# Building a minibinder against a DUF4312 family protein

The residue that stands out on this target is a phenylalanine on one of its strands, a broad aromatic side chain that much of the binder gathers around. The target is a DUF4312 family protein from *Stecheria intestinalis*, possibly one domain of it, and the binder is a 94-residue minibinder. Every structure here is a model, and whether a mutation helps or hurts binding is likewise a computed prediction that no experiment has checked.

Target sequence: MQDQLLKTMKRSYEVTASGDKYVNVVGSLFNQMRSKAYEDLGGKPLINLKAEEVYFEDVKVNKYTERFLFLFWPREKKDFTIKARIMVVIDYLDLKEEDIK

Starting binder sequence: SEEELEELKALLKEILKIVREYKKNKKKIAKEVMKSKKGINKFAAFLFNMYQAAQAYAELIEEDEDDEEEMEEVEEVFDFVDDQMEPIIEALQN

## The site around Phe56

That phenylalanine is the target's Phe56. Around it lie the strand residues Ala51 to Val54, Val59 and Ile86, and a helix carrying Tyr22, Val23, Val26 and Phe30. The binder covers this surface with two helices. In helix 2, Phe48 sits in the greasy centre, Asn41 and Asn49 hydrogen-bond along the strand, and Tyr51 reaches the target's helix. In helix 3, Val81, Met85, Ile88, Ile89 and Leu92 supply more greasy contact, while Asp82 hydrogen-bonds to the backbone of Tyr22 and Val23.

## The strand from Ala51 to Phe56

The first step combines N41Q and N49F, both in helix 2. Asn41 packs on the target's Val54 and Tyr55 and pairs backbone to backbone with Val54; the side chain of Asn49 hydrogen-bonds to the backbone of Ala51. Predicted binding is greatly reduced, and the model no longer settles on a reliable placement. A likely contributor is that phenylalanine at 49 cannot replace asparagine's side-chain hydrogen bond.

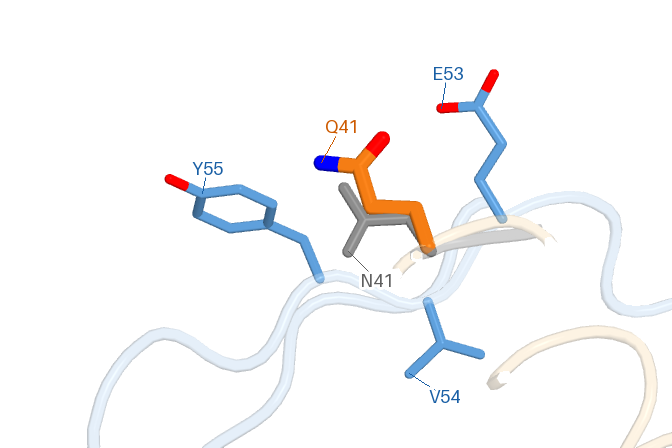
N41Q beside the target's Glu53, Val54 and Tyr55, with the old side chain in gray, the new one in orange and the target's residues in blue. Only one of the repeated predictions is pictured each time, with dashes for its possible hydrogen bonds; a bond that most other predictions lack is treated as absent in the text.

Next come F48H in helix 2 and D82N in helix 3. Phe48 packs on the target's Val26, Leu29, Phe30, Val54, Phe56 and Ile86, and Asp82 holds the backbone of Tyr22 and Val23. This variant is expected to be a far weaker binder, again without a dependable pose. Histidine is more polar than phenylalanine, which probably suits this greasy pocket poorly; the share owed to D82N is unknown.

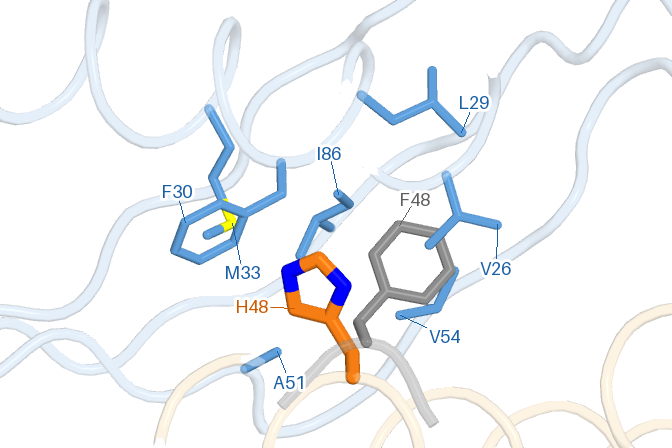
F48H and the target residues around it, including Val26, Phe30, Val54 and Ile86.

The following step pairs A45I with L92R. Ala45 of helix 2 lies against the target's Ala51, Glu52 and Glu53, while Leu92 of helix 3 packs on Phe56. Predicted binding falls sharply, and the binder's position becomes uncertain. Arginine puts a charge where a greasy side chain met Phe56, a plausible part of the problem, though A45I may matter as much.

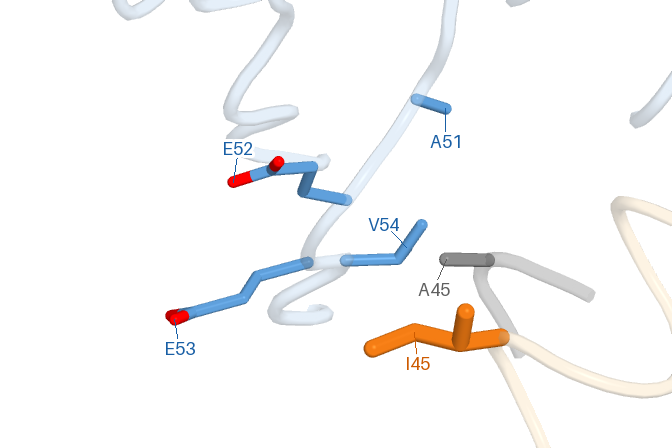
A45I next to the target's Ala51, Glu52, Glu53 and Val54.

## The greasy centre: Val26, Phe30 and Phe56

Here three mutations arrive together: F48L, V81I and L92V. Phe48 fills the centre of the site, Val81 packs on the target's Val23 and Val26, and Leu92 on Phe56. Predicted binding is improved, so all three are carried forward in the best design so far. Leu48 now packs on Val26, Phe30, Ala51 and Ile86, while Ile81 and Val92 keep their predecessors' contacts. All three positions stay greasy, which probably helps, but nothing separates their contributions.

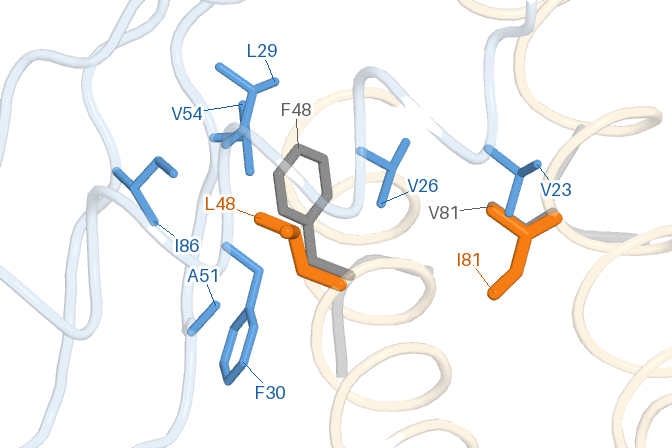
F48L and V81I among the target's Val23, Val26, Phe30, Ala51 and Ile86.

On that design, the next step makes A44S and I89Y. Ala44 packs on the target's Val54 and Phe56; Ile89, in helix 3, packs on Tyr22, Val59 and Ile82. The result is expected to be a weaker binder. Ser44 keeps its contacts, and Tyr89 even gains Lys60, Val61 and a side-chain hydrogen bond to the backbone of Val61, but loses Ile82. The contacts alone do not explain the drop.

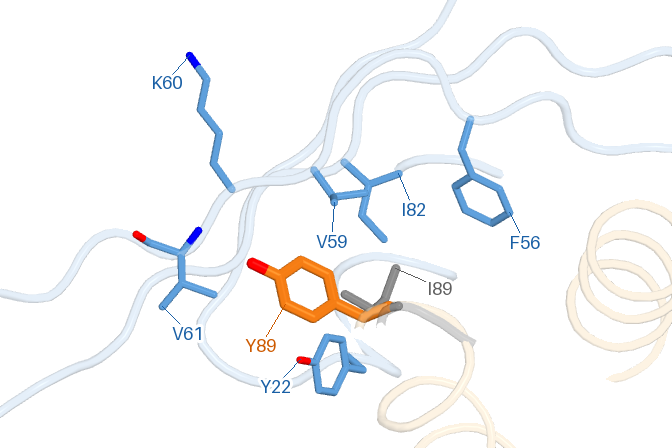
I89Y near the target's Tyr22, Val59, Lys60, Val61 and Ile82.

L48M, I61L and Q93L follow. Leu48 occupies the central pocket, Ile61 has no steady contact with the target, and Gln93 packs on Val59 and hydrogen-bonds to its backbone. Predicted binding is essentially unchanged, and the best design so far stays in place. Met48 swaps Ala51 for Met33, and Leu93 keeps its packing but loses the hydrogen bond. Leucine and methionine are both greasy, which may be why the centre tolerates the exchange.

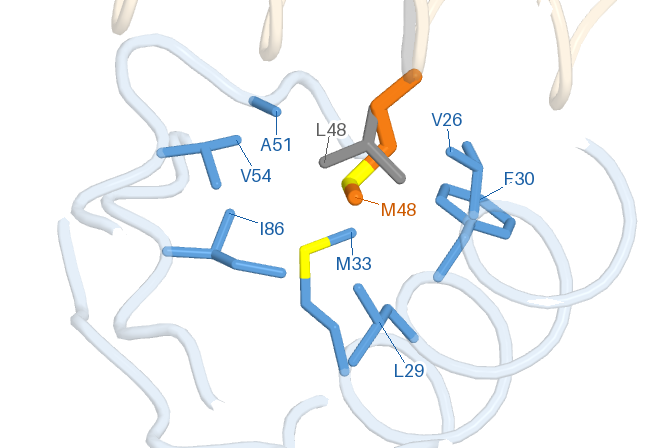
L48M in the pocket formed by the target's Val26, Phe30, Met33, Ala51 and Ile86.

The next combination is N49F, Y51H and I89Q. Asn49 hydrogen-bonds to the backbone of Ala51, Tyr51 packs on the target's Val23, Val26, Gly27 and Phe30, and Ile89 on Tyr22, Val59 and Ile82. Predicted binding is greatly reduced, with no trustworthy pose. Glutamine is polar where isoleucine was greasy, a probable cost, but the three effects cannot be separated.

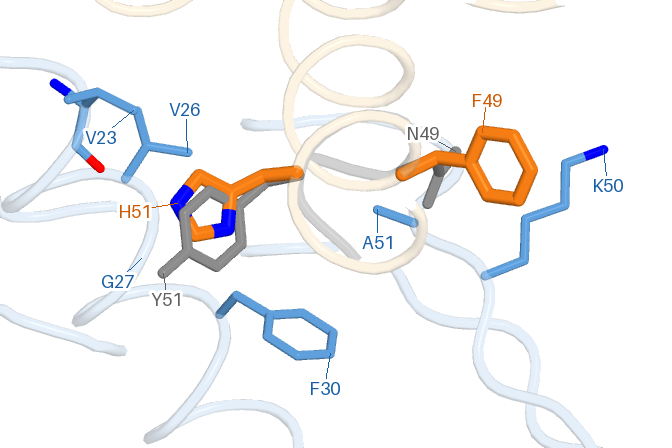
Y51H and N49F laid onto the earlier design's pose, near the target's Val23, Val26, Phe30 and Ala51.

M85F is then tried with Q93L. Met85 of helix 3 packs on the target's Tyr22 and Val26, and Gln93 holds Val59. The computed outcome is level with the best design so far, which is kept. Phe85 adds contact with Phe56, while Leu93 again gives up its hydrogen bond. The extra aromatic contact may offset that loss, though the pair cannot show it.

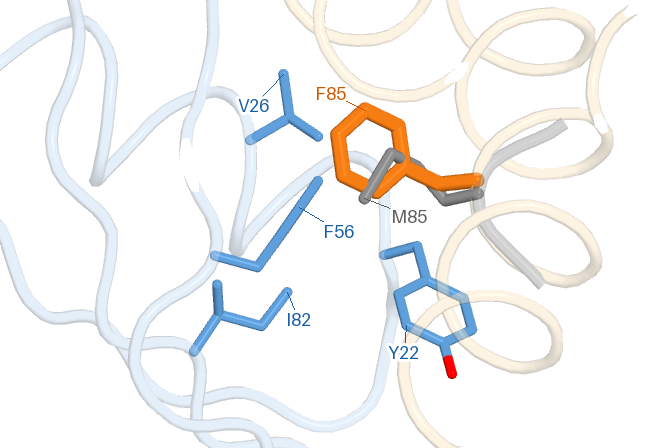
M85F beside the target's Tyr22, Val26, Phe56 and Ile82.

## The helix face at Tyr22, Val23 and Val26

Q52L and I81W come next. Gln52 in helix 2 packs on the target's Phe30 and hydrogen-bonds to the backbone of the binder's own Leu48's neighbourhood in the target, at Leu49; Ile81 in helix 3 packs on Val23 and Val26. Predicted binding drops heavily, and no clear pose remains. Tryptophan is much larger than isoleucine and may be too big here, while leucine cannot make glutamine's hydrogen bond.

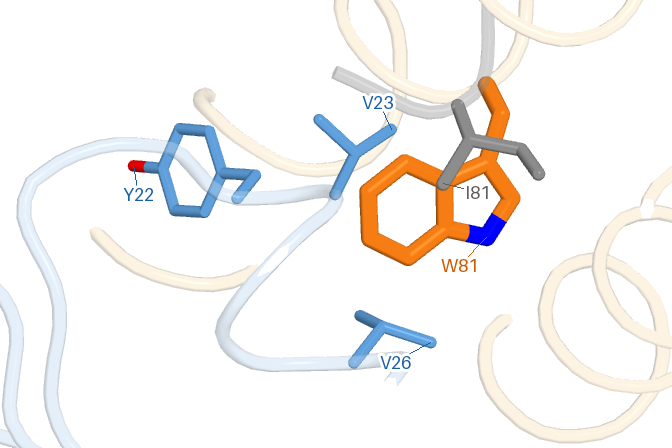
I81W facing the target's Tyr22, Val23 and Val26.

The same position changes again in I81K, together with I88M. Ile81 touches the two valines, and Ile88 packs on the target's Phe56. The variant is expected to be a much weaker binder, and its placement is unreliable. Lysine brings a charge to a greasy contact, a likely reason; what I88M adds is unclear.

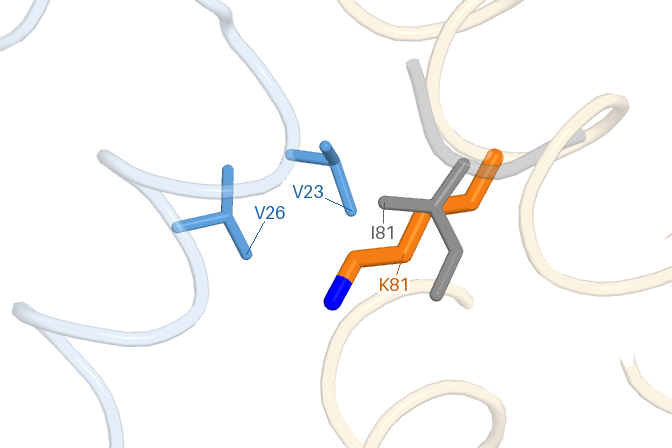
I81K opposite the target's Val23 and Val26.

Two arginines enter helix 2 with N41R and Y51R. Asn41 packs on the target's Glu53, Val54 and Tyr55 and keeps its backbone pairing with Val54, while Tyr51 covers Val23, Val26, Gly27 and Phe30. Predicted binding is greatly reduced, and the model loses its confident pose. Replacing aromatic Tyr51 with a charged side chain probably costs greasy contact.

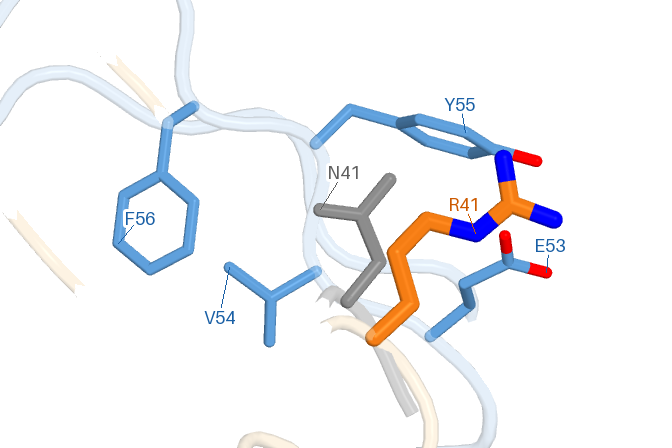
N41R laid onto the earlier design's pose, near the target's Glu53, Val54, Tyr55 and Phe56.

The next step is K42M with I89L. Lys42 packs on the target's Glu53, and Ile89 on Tyr22, Val59 and Ile82. Predicted binding is about unchanged, so neither mutation is adopted. Met42 only grazes Glu52 and Glu53, while Leu89 holds Tyr22 and Val59 and gains Phe56 in place of Ile82. Leucine and isoleucine match in size and greasiness, which fits the small effect.

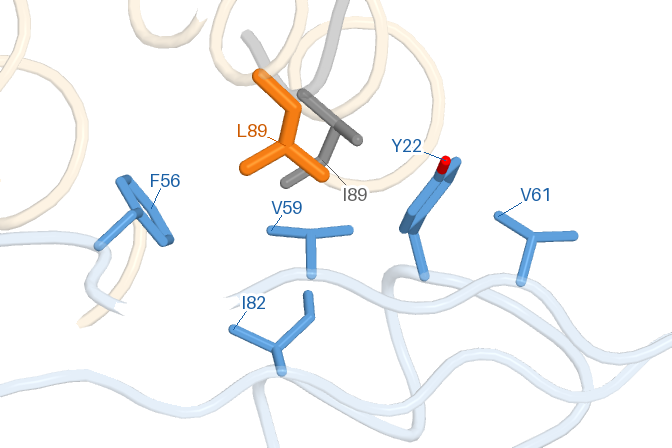
I89L among the target's Tyr22, Phe56, Val59, Val61 and Ile82.

Y51L and D82F are then combined. Tyr51 packs along the target's helix, and the Asp82 side chain hydrogen-bonds to the backbone of Tyr22 and Val23. This is expected to be a far weaker binder. Leu51 keeps only Phe30, and Phe82 packs on Tyr22, Val23 and Val26 but cannot make aspartate's hydrogen bonds. Leu48 also loses Val26, Phe30 and Ala51, so the damage reaches the centre.

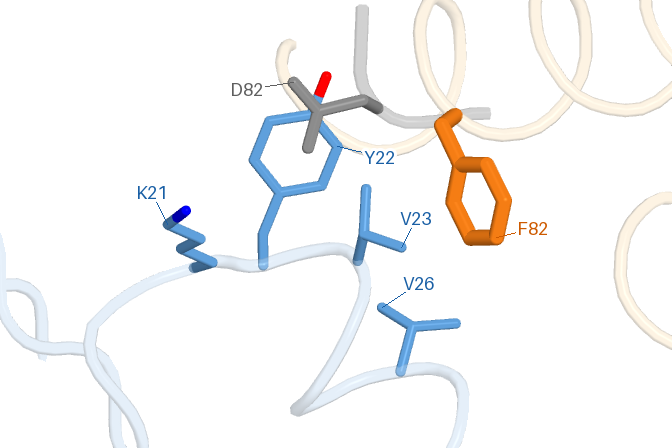
D82F near the target's Lys21, Tyr22, Val23 and Val26.

## From the Glu53 edge to Phe30

N41Q returns, now with A45R and Q52I. Asn41 pairs with Val54, Ala45 lies against Ala51, Glu52 and Glu53, and Gln52 packs on Phe30 while bonding to the backbone of Leu49. Predicted binding is greatly reduced. Gln41 retains only Tyr55, and Ile52 keeps Phe30 without the hydrogen bond. Arg45 gains one to the backbone of Glu52, evidently not enough to compensate.

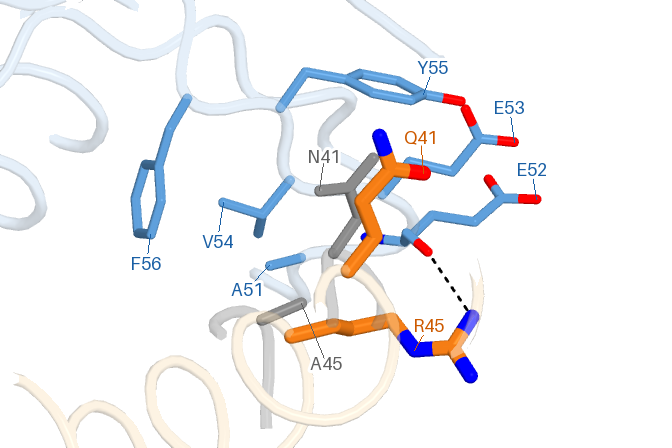
A45R and N41Q along the target's Ala51, Glu52, Glu53, Val54 and Tyr55.

K38R, A45V and V92I make up the following step. Lys38 just brushes the target's Glu53, Ala45 sits close to the strand, and Val92 packs on Phe56. Predicted binding falls by a wide margin. Arg38 has no lasting contact, Val45 trades Ala51 for Val54, and Ile92 stays on Phe56. Meanwhile Asn41 loses its pairing with Val54. Valine's extra bulk over alanine may disturb this stretch.

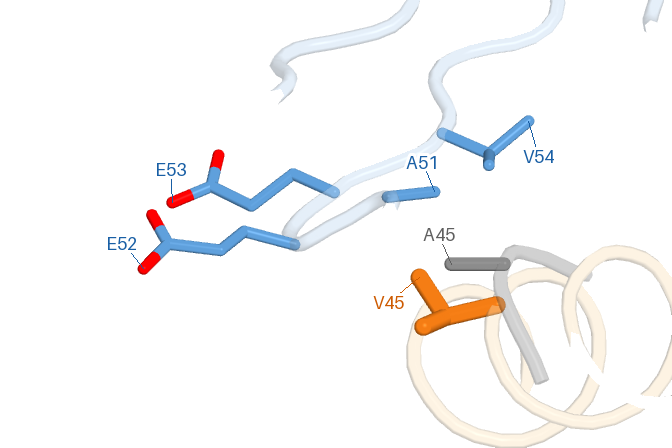
A45V against the target's Ala51, Glu52, Glu53 and Val54.

N41F and I89D are next. Asn41 holds Glu53, Val54 and Tyr55, and Ile89 packs on Tyr22, Val59 and Ile82. The variant is expected to be a much weaker binder, with no pose to rely on. Aspartate places a charge among largely greasy neighbours, a probable cause, though N41F could contribute too.

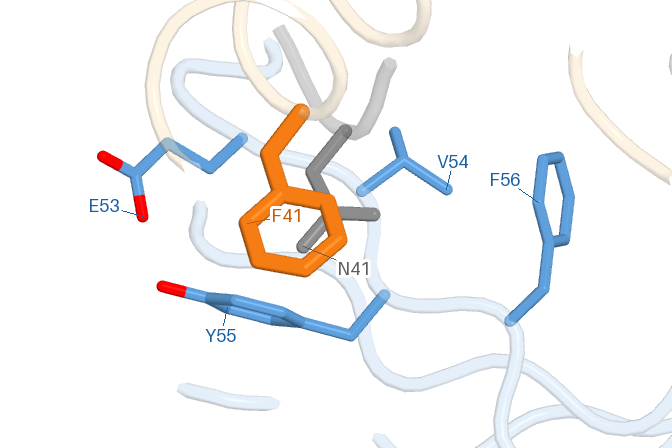
N41F near the target's Glu53, Val54, Tyr55 and Phe56.

Another step joins N41S, A45M and F78Y. Asn41 and Ala45 line the strand, while Phe78 in helix 3 packs on the target's Val23. Predicted binding is again greatly reduced. Ser41 reaches the backbone of Val54 through its side chain but packs only on Tyr55; Met45 loses Glu53, and Tyr78 keeps Val23. The weaker hold along the strand may matter, but no single mutation can be blamed.

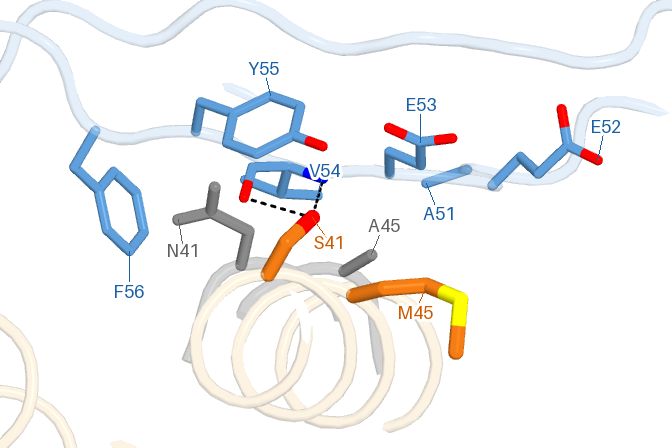
N41S and A45M beside the target's Ala51, Glu52, Glu53, Val54 and Tyr55.

Y22F and Y51W then come as a pair. The binder's Tyr22, in helix 1, has no steady contact with the target; Tyr51 packs on Val23, Val26, Gly27 and Phe30. Predicted binding is improved, and both mutations join the best design so far. Trp51 keeps Val26, Gly27 and Phe30, and Gln52 now hydrogen-bonds to the target's Arg34 instead of the backbone of Leu49. Tryptophan's large aromatic surface probably suits this spot, though Y22F may also play a part.

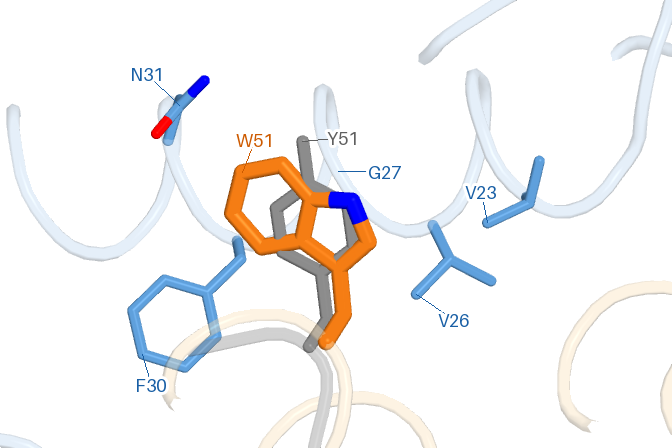
Y51W next to the target's Val23, Val26, Gly27, Phe30 and Asn31.

This is the overall best design, carrying Y22F, F48L, Y51W, V81I and L92V, and it is predicted to bind much more strongly than the start.

Final binder sequence: SEEELEELKALLKEILKIVREFKKNKKKIAKEVMKSKKGINKFAAFLLNMWQAAQAYAELIEEDEDDEEEMEEVEEVFDFIDDQMEPIIEAVQN

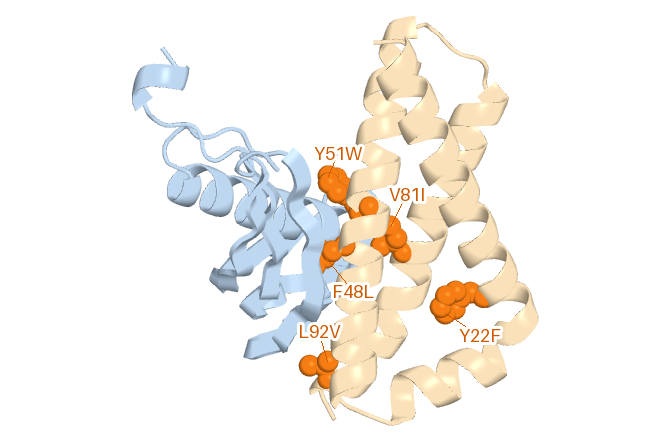
The whole final complex, with the target in pale blue, the binder in pale orange and the side chains that differ from the start as orange spheres.

## What this target wants from a binder

The predictions favor a greasy centre facing Val26, Phe30, Phe56 and Ile86. At 48, leucine and methionine serve about equally well, while the step with histidine fares badly. Position 81 appears to want a mid-sized greasy residue such as isoleucine; tryptophan and lysine both appear in steps that fail heavily. At 89, isoleucine or leucine fits, whereas tyrosine, glutamine and aspartate all come with losses. Position 51 seems to need a broad aromatic, with tryptophan favored over tyrosine, and histidine, arginine and leucine best avoided.

Along the strand, the predictions favor keeping Asn41, Ala45 and Asn49, since every step that replaces one of them is much worse. Asp82 deserves the same care for its hydrogen bonds to the target's helix. These mutations always came with others, so the warnings are strong hints rather than isolated effects. Positions 85 and 93 look more forgiving: M85F and Q93L leave the prediction level.

In short, the predictions favor matching greasy side chains to the centre, keeping the polar contacts at its edges, and avoiding charge or excess bulk where the helices meet the target.